The binder covered a patch of loops and neighboring helix and strand on a flavodoxin-like domain-containing protein from a Deltaproteobacteria bacterium. Leucine, methionine and aromatic side chains lay exposed there among threonines and lysines.

Target sequence: MKTLIVYYSKTGNTRKVAESFARGLGGEMDIVPLNLSPEGVLKSYESHFTFDAGPYDLICLGAWVMVMRVHPFLAAFIRECRNLEGKKVAVFLTGGATFSRNHAYEDLLHILQEKNVQLIGFSYTSTLLGLTLTKSKLQKVEEFGRQIRKAFEEGR

The starting design, a minibinder of 86 residues, met this surface with its third and fourth helices and its C-terminal tail.

Starting sequence: GLAKQFKELMEILDDEDYPEKLEELFEEVKEEAKNFSEKEAYMFVLILDYAIHNLDDEEFREEIREEAREVIEIFKERGIEVDDDD

Structure prediction before any mutation:
Amino acid sequence: MKTLIVYYSKTGNTRKVAESFARGLGGEMDIVPLNLSPEGVLKSYESHFTFDAGPYDLICLGAWVMVMRVHPFLAAFIRECRNLEGKKVAVFLTGGATFSRNHAYEDLLHILQEKNVQLIGFSYTSTLLGLTLTKSKLQKVEEFGRQIRKAFEEGR
Amino acid sequence: GLAKQFKELMEILDDEDYPEKLEELFEEVKEEAKNFSEKEAYMFVLILDYAIHNLDDEEFREEIREEAREVIEIFKERGIEVDDDD
């Protein structure tokens, strides 16, 4: 199993969640944080990454939720990523409050609808403005990573 | 209510003298938080999270977080849980 983890983090919360997820998932992986270029074009921090899911068996995606919608940078990655169709996908979102969870999930499903991916897991972590991203929440995200590995291996 | 406070917060984010205006906004918010519905409390946190993400200055973010702690404590005293981890 070779894994791609792509995430967008502005304040560091989603980065911490991505790191905990990666620890739980384990195995061979590439971790790619998203950014904007000076020209306003979506880029990765790794200059060699070409937005291609082809080499990977599992695609893991993370971002923060803008009120009730998945962050546009992650939505843009999903649209631009080549060879994403047919891939197994796991998603880990962060948000300001629990209230957004179901709305964010519905938005995620709409974004993924045209890509014909196999969504094998979804996680939503409330950070309350970064005030409550506790060890307990990070441990639950690490456990989610282990669950995704198990789900991938069982659903082969 | 909440729409007015969101508008004021977004305007404060562009103001050089934000510390005084932010303090005034949160004094008003703390009083109104005693009467926020559960939905209004959730929306307040979501709007504030959005505002924090629009700031590039970590010191500004931290000031907003400190004010927000007091408001969230008022919600807790009223039995409103805005966090699913506790």

All structures and binding outcomes here were computed, and none was checked by experiment.

The first variant changed binder Tyr50 to Trp and Arg69 to Asn. The tyrosine, in helix 3, had rested on target Met66 and Val67, and the arginine, in helix 4, on target Leu131. The pair was predicted to bind worse than the start. No reliable pose emerged to show whether the larger ring or the shorter side chain was responsible.

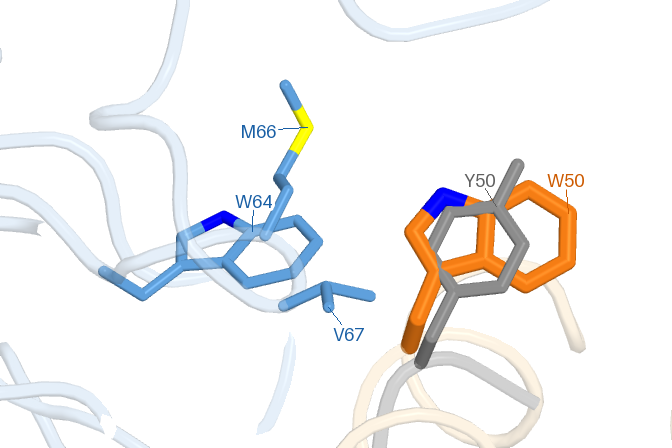
Binder Tyr50 to Trp, with the old side chain gray, the new one orange, and target Trp64, Met66 and Val67 blue. Here and below, any dashes link polar atoms that lie close in one sampled model; the text follows the consensus of the predictions, so the two can differ.

Val45 to Ala and Arg65 to His came next. In helix 3, Val45 had touched target Leu128; in helix 4, Arg65 had hydrogen-bonded to the backbone of target Leu129 and leaned on Leu131. This variant was computed to be strongly unfavorable and could not be placed with confidence. Both replacements were shorter, which may have loosened the hold on the target's leucine loop.

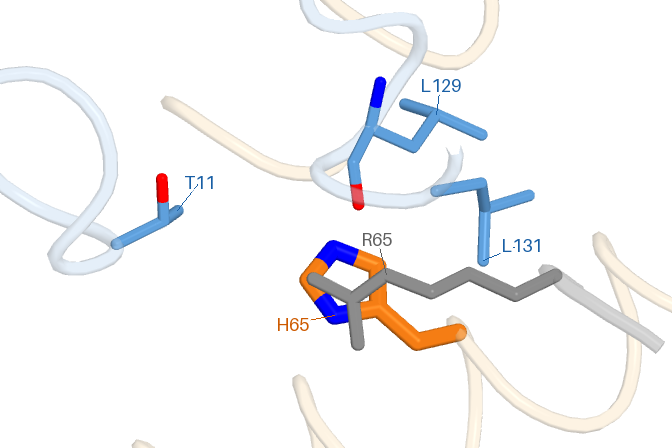
Binder Arg65 to His, beside target Thr11, Leu129 and Leu131.

His53 to Ser was paired with Arg65 to Lys. Besides the arginine's link to the leucine loop, this involved a helix 3 histidine that lay against target Lys10, Thr11 and Trp64 and made a backbone hydrogen bond to that lysine. Predicted binding was far worse, with no dependable pose. Lysine's positive charge did not suffice in this pairing, though the missing histidine ring could also account for the loss.

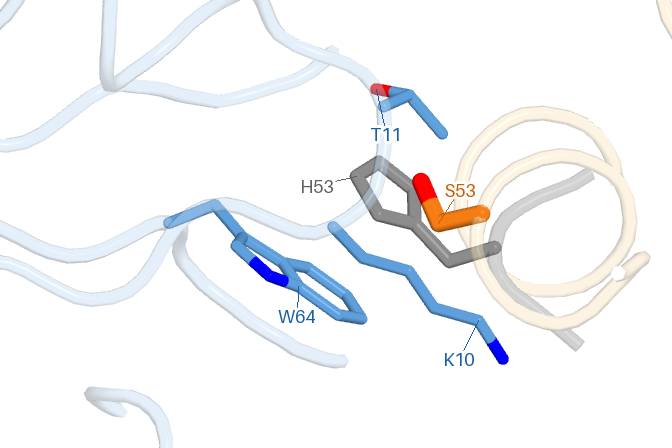
Binder His53 to Ser, near target Lys10, Thr11 and Trp64.

Another variant carried Asn54 to Ile in helix 3 and Ala68 to Gly in helix 4. The asparagine had no lasting target contact, and the alanine only grazed target Leu129. It was predicted to bind better and became the running best, so both substitutions were carried forward. Ile54 brushed target Lys10 and Gly68 still grazed Leu129, while binder Asp49 and His53 stopped packing against target Leu129 and Lys10, respectively. These contacts did not explain the gain.

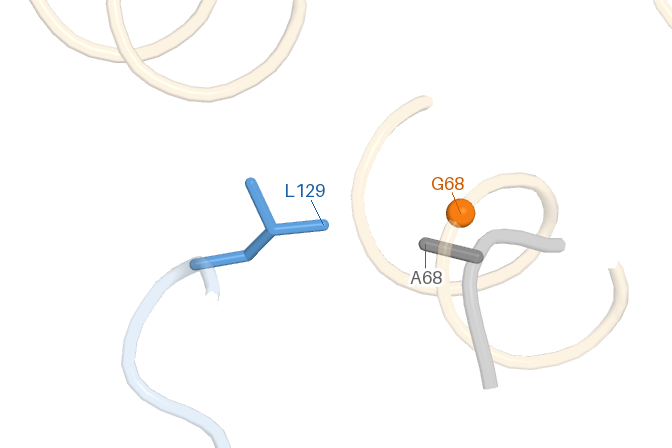
Binder Ala68 to Gly, opposite target Leu129.

On that background, Asp49 to Thr was combined with Asp83 to Leu. Asp49, in helix 3, had sat against target Gly96. Asp83, in the tail, had touched target Leu128, hydrogen-bonded to Ser126 and Thr132, and formed a salt bridge with Lys137. The result was computed to be highly unfavorable. The pose was uncertain, but a leucine side chain can make neither kind of polar bond, a plausible cost.

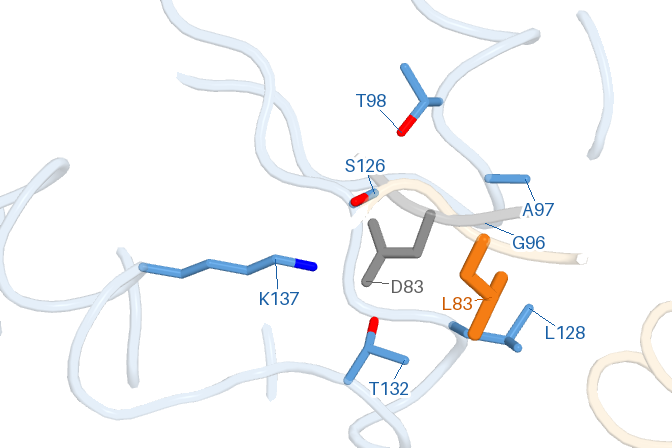
Binder Asp83 to Leu, among target residues including Ser126, Thr132 and Lys137.

His53 to Ser returned alongside Asp83 to Val, replacing the ring on target Thr11 and Trp64 and the carboxylate paired with target Lys137. The variant was predicted to bind far worse. No convincing complex formed in the model, perhaps because two separate anchors were weakened at once.

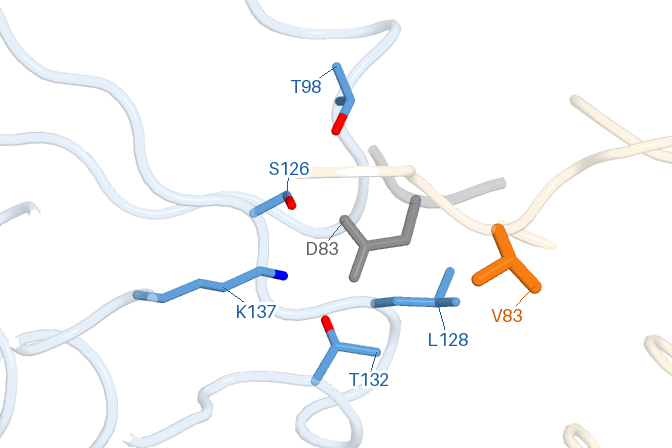
Binder Asp83 to Val, with target Thr98, Ser126, Leu128, Thr132 and Lys137.

His53 to Gln and Ile54 to Ala altered the same histidine and its neighbor, which had only brushed target Lys10. Together they were computed to be unfavorable. Both new residues made backbone hydrogen bonds to that lysine, and Gln53 kept target Trp64 but lost Thr11. A flexible amide may have filled this site less well than a flat ring, despite contacts gained elsewhere.

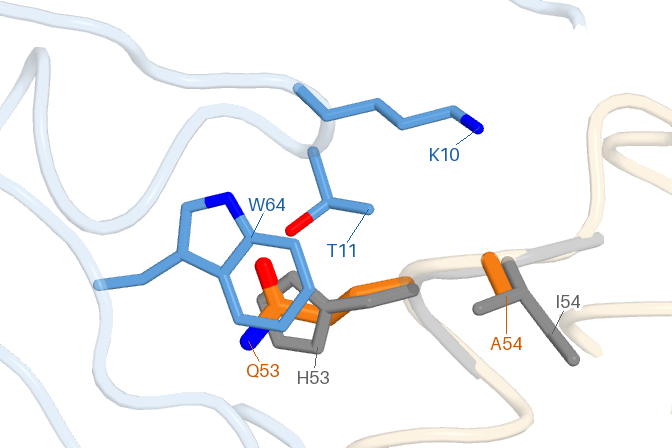
Binder His53 to Gln and Ile54 to Ala, beside target Lys10, Thr11 and Trp64.

Lys30 to Arg, at a helix 2 position with no stable target contact, accompanied Asp49 to Glu, at the contact with target Gly96. Binding was predicted to be much worse, and the binder's placement was unresolved. Glycine permits a close approach, so there may have been little room for an extra methylene.

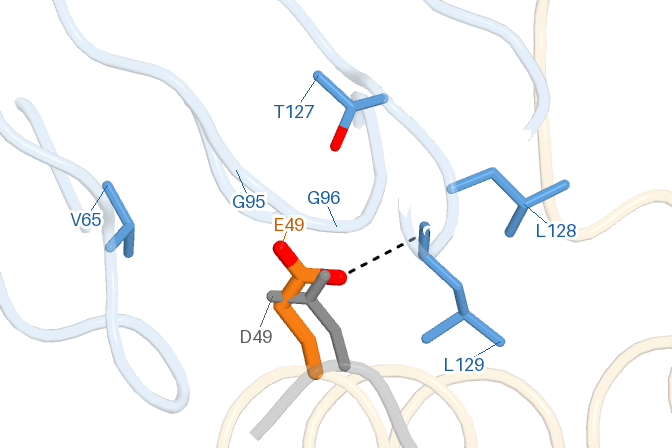
Binder Asp49 to Glu, with target residues including Gly95, Gly96 and Leu129.

Tyr50 to Phe removed a hydroxyl from the ring on target Met66 and Val67, while Asp85 to Ser changed a tail residue that skimmed target Lys137 and Lys140. The variant was predicted to bind about as well as the running best and was not kept. Phe50 lay on target Trp64 instead, and Ser85 had no persistent partner. Neither the hydroxyl nor that charge appeared essential, although opposing effects could have cancelled.

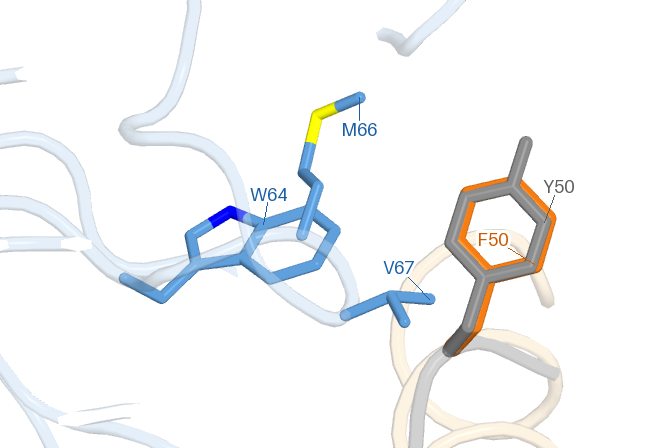
Binder Tyr50 to Phe, near target Trp64, Met66 and Val67.

In helix 4, Arg61 to Phe joined Arg65 to Gln. Arg61 had touched target Thr11, close to the like charge of Lys10, and Arg65 had bonded to the backbone of target Leu129. This combination was computed to be unfavorable. Gln65 preserved the bond, whereas Phe61 left Thr11 and scarcely reached Leu129. That lost packing may have outweighed any relief of repulsion and the new contacts elsewhere.

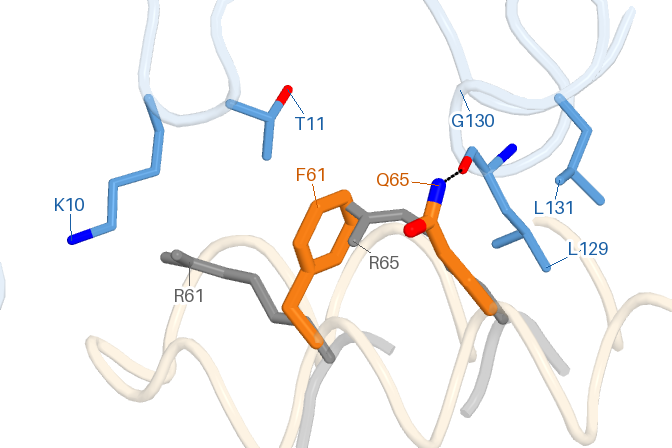
Binder Arg61 to Phe and Arg65 to Gln, with target Lys10, Thr11 and Leu129 through Leu131.

Asp49 to Thr was tried again, now with Asp84 to Tyr. The first aspartate had met target Gly96; the second, in the tail, had packed against and hydrogen-bonded to target Thr98. The variant was predicted to bind far worse and gave no trustworthy pose. A branched residue in the helix or a bulky ring at a polar contact could each have spoiled the fit.

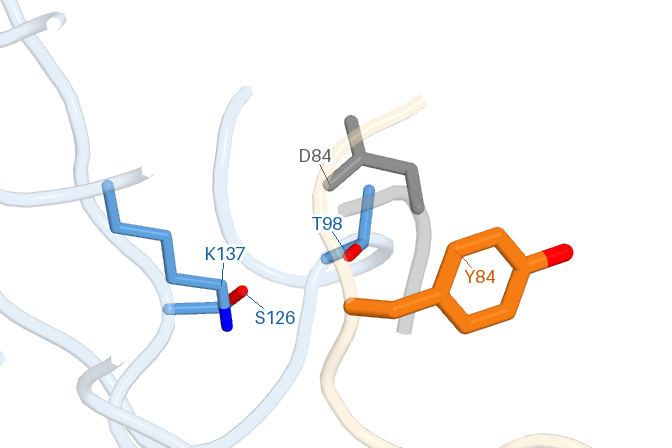
Binder Asp84 to Tyr, near target Thr98, Ser126 and Lys137.

Leu46 to Ala and His53 to Phe both fell in helix 3, where the leucine had covered target Val67, Gly96 and Ala97, and the histidine target Thr11 and Trp64. They were computed to be very unfavorable, leaving the pose in doubt. Alanine probably gave up hydrophobic burial, and phenylalanine, though a ring, lacks histidine's polar nitrogens.

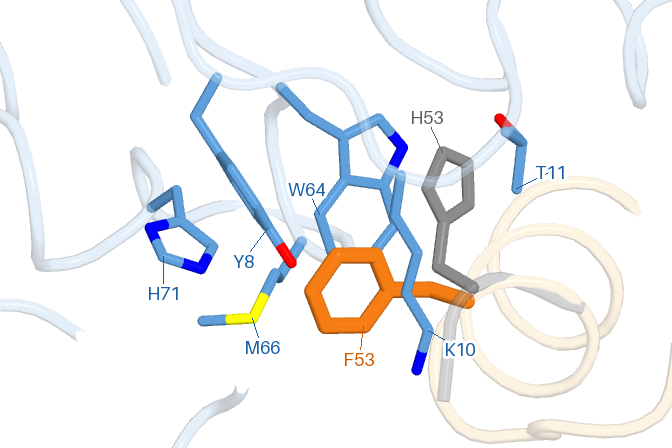
Binder His53 to Phe, among target residues including Lys10, Thr11 and Trp64.

Tyr42 to Glu and Ile72 to Phe followed. The helix 3 tyrosine had rested on target Phe99, while the helix 4 isoleucine had hardly reached target Leu129 and Leu131. Predicted to bind better, this variant became the running best. Glu42 still lay against Phe99, and Phe72 engaged target Leu128, Leu129 and Leu131. The larger hydrophobic side chain likely filled space against this loop, but nearby contacts also shifted, and neither substitution was tested alone.

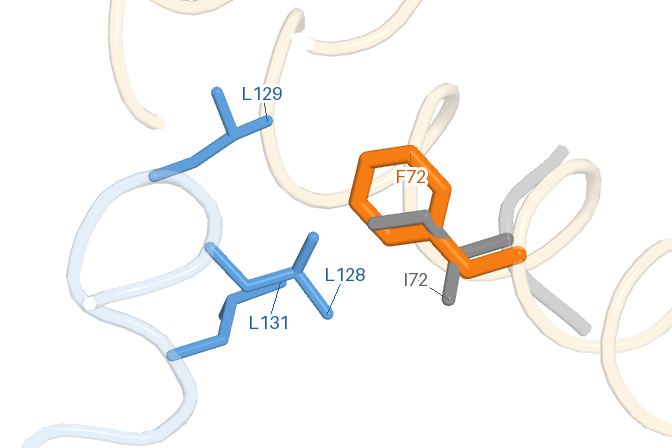
Binder Ile72 to Phe, facing target Leu128, Leu129 and Leu131.

Arg65 to Tyr was then coupled with Asp86 to Trp. The arginine had held target Leu129 and Leu131. The terminal aspartate had touched target Thr134 and Ser136, with a hydrogen bond to Thr134 and a backbone one to Lys140. The pair was computed to be markedly unfavorable. No pose was secure; possibly the rigid aromatics could not reproduce the polar contacts they replaced.

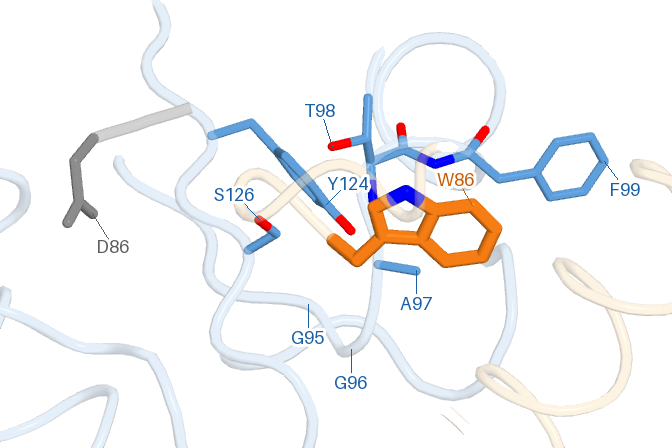
Binder Asp86 to Trp, laid onto the earlier design's pose, with target residues including Thr98, Phe99, Tyr124 and Ser126.

Glu42 to Gln neutralized the residue lying on target Phe99, and Glu77 to Lys reversed a helix 4 charge that had no regular target partner. The changes were computed to be favorable, and both entered the running best. Gln42 stayed on Phe99 and added a hydrogen bond to its backbone, while binder Leu46 traded that phenylalanine for target Gly96. An amide can donate a hydrogen bond where a carboxylate cannot, which may explain the gain. Lys77 remained out of steady contact, though a longer-range charge effect was possible.

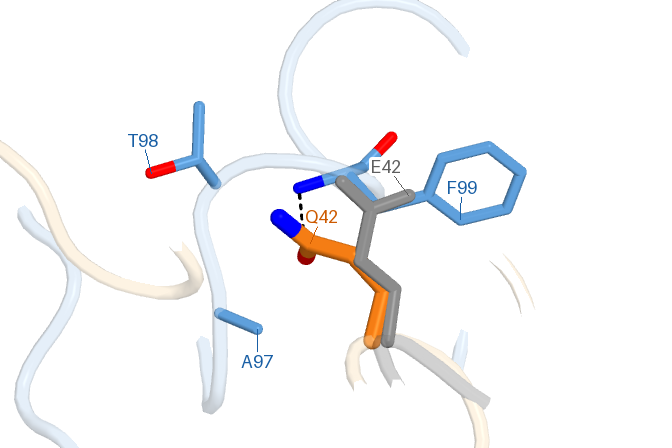
Binder Glu42 to Gln, beside target Ala97, Thr98 and Phe99.

Tyr18 to Trp, in helix 2 and without a steady target contact, was combined with Asp49 to Glu, opposite target Gly96. This variant was predicted to bind far worse. Trp18 found no partner, while Glu49 reached target Met66 and Leu129 and bonded to the backbone of Val67. Binder Gln42 lost its hydrogen bond to target Phe99, and binder Met43 its packing there, suggesting that accommodating the longer acid displaced helix 3.

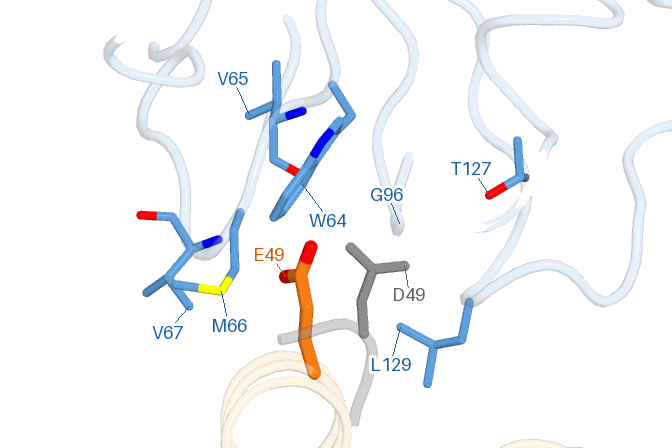
Binder Asp49 to Glu, with target residues including Met66, Val67, Gly96 and Leu129.

The best design overall therefore carried Tyr42 to Gln, Asn54 to Ile, Ala68 to Gly, Ile72 to Phe and Glu77 to Lys. It was predicted to bind far better than the start, with a confidently modelled interface.

Final sequence: GLAKQFKELMEILDDEDYPEKLEELFEEVKEEAKNFSEKEAQMFVLILDYAIHILDDEEFREEIREEGREVFEIFKKRGIEVDDDD

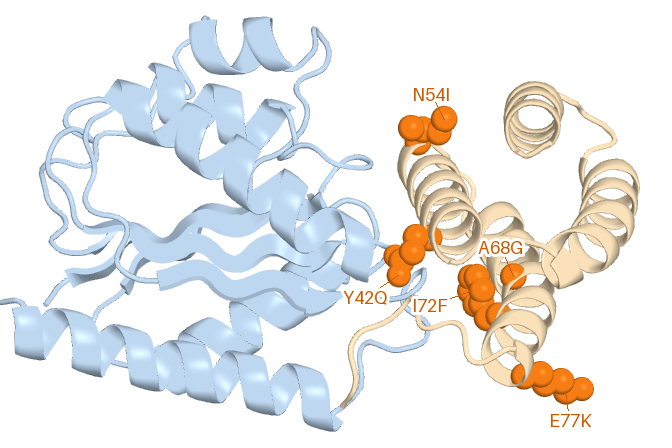
The final complex, with the target pale blue, the binder pale orange, and side chains that differ from the start as orange spheres.

The predictions favored a binder that covered the target's leucine loop with hydrophobic side chains, here Val45, Leu48, Ile52 and the large Phe72, while Arg65 bonded to the loop's backbone. Along helix 3, they favored an amide at 42 against target Phe99, leucine at 46 and a short aspartate at 49 over target Gly96, tyrosine or phenylalanine at 50, and histidine at 53 against target Thr11 and Trp64. Acidic residues suited the basic rim: binder Asp56, Asp83 and Asp84 paired with target Lys10, Lys137 and Arg101, respectively, and binder Asp86 bonded to target Thr134.

Because substitutions came in pairs, the cautions remained inferences. The predictions went against lengthening or branching binder residue 49, trimming 45 or 46 to alanine, replacing His53 or Arg65, and exchanging the tail aspartates at 83, 84 or 86 for hydrophobic or aromatic side chains.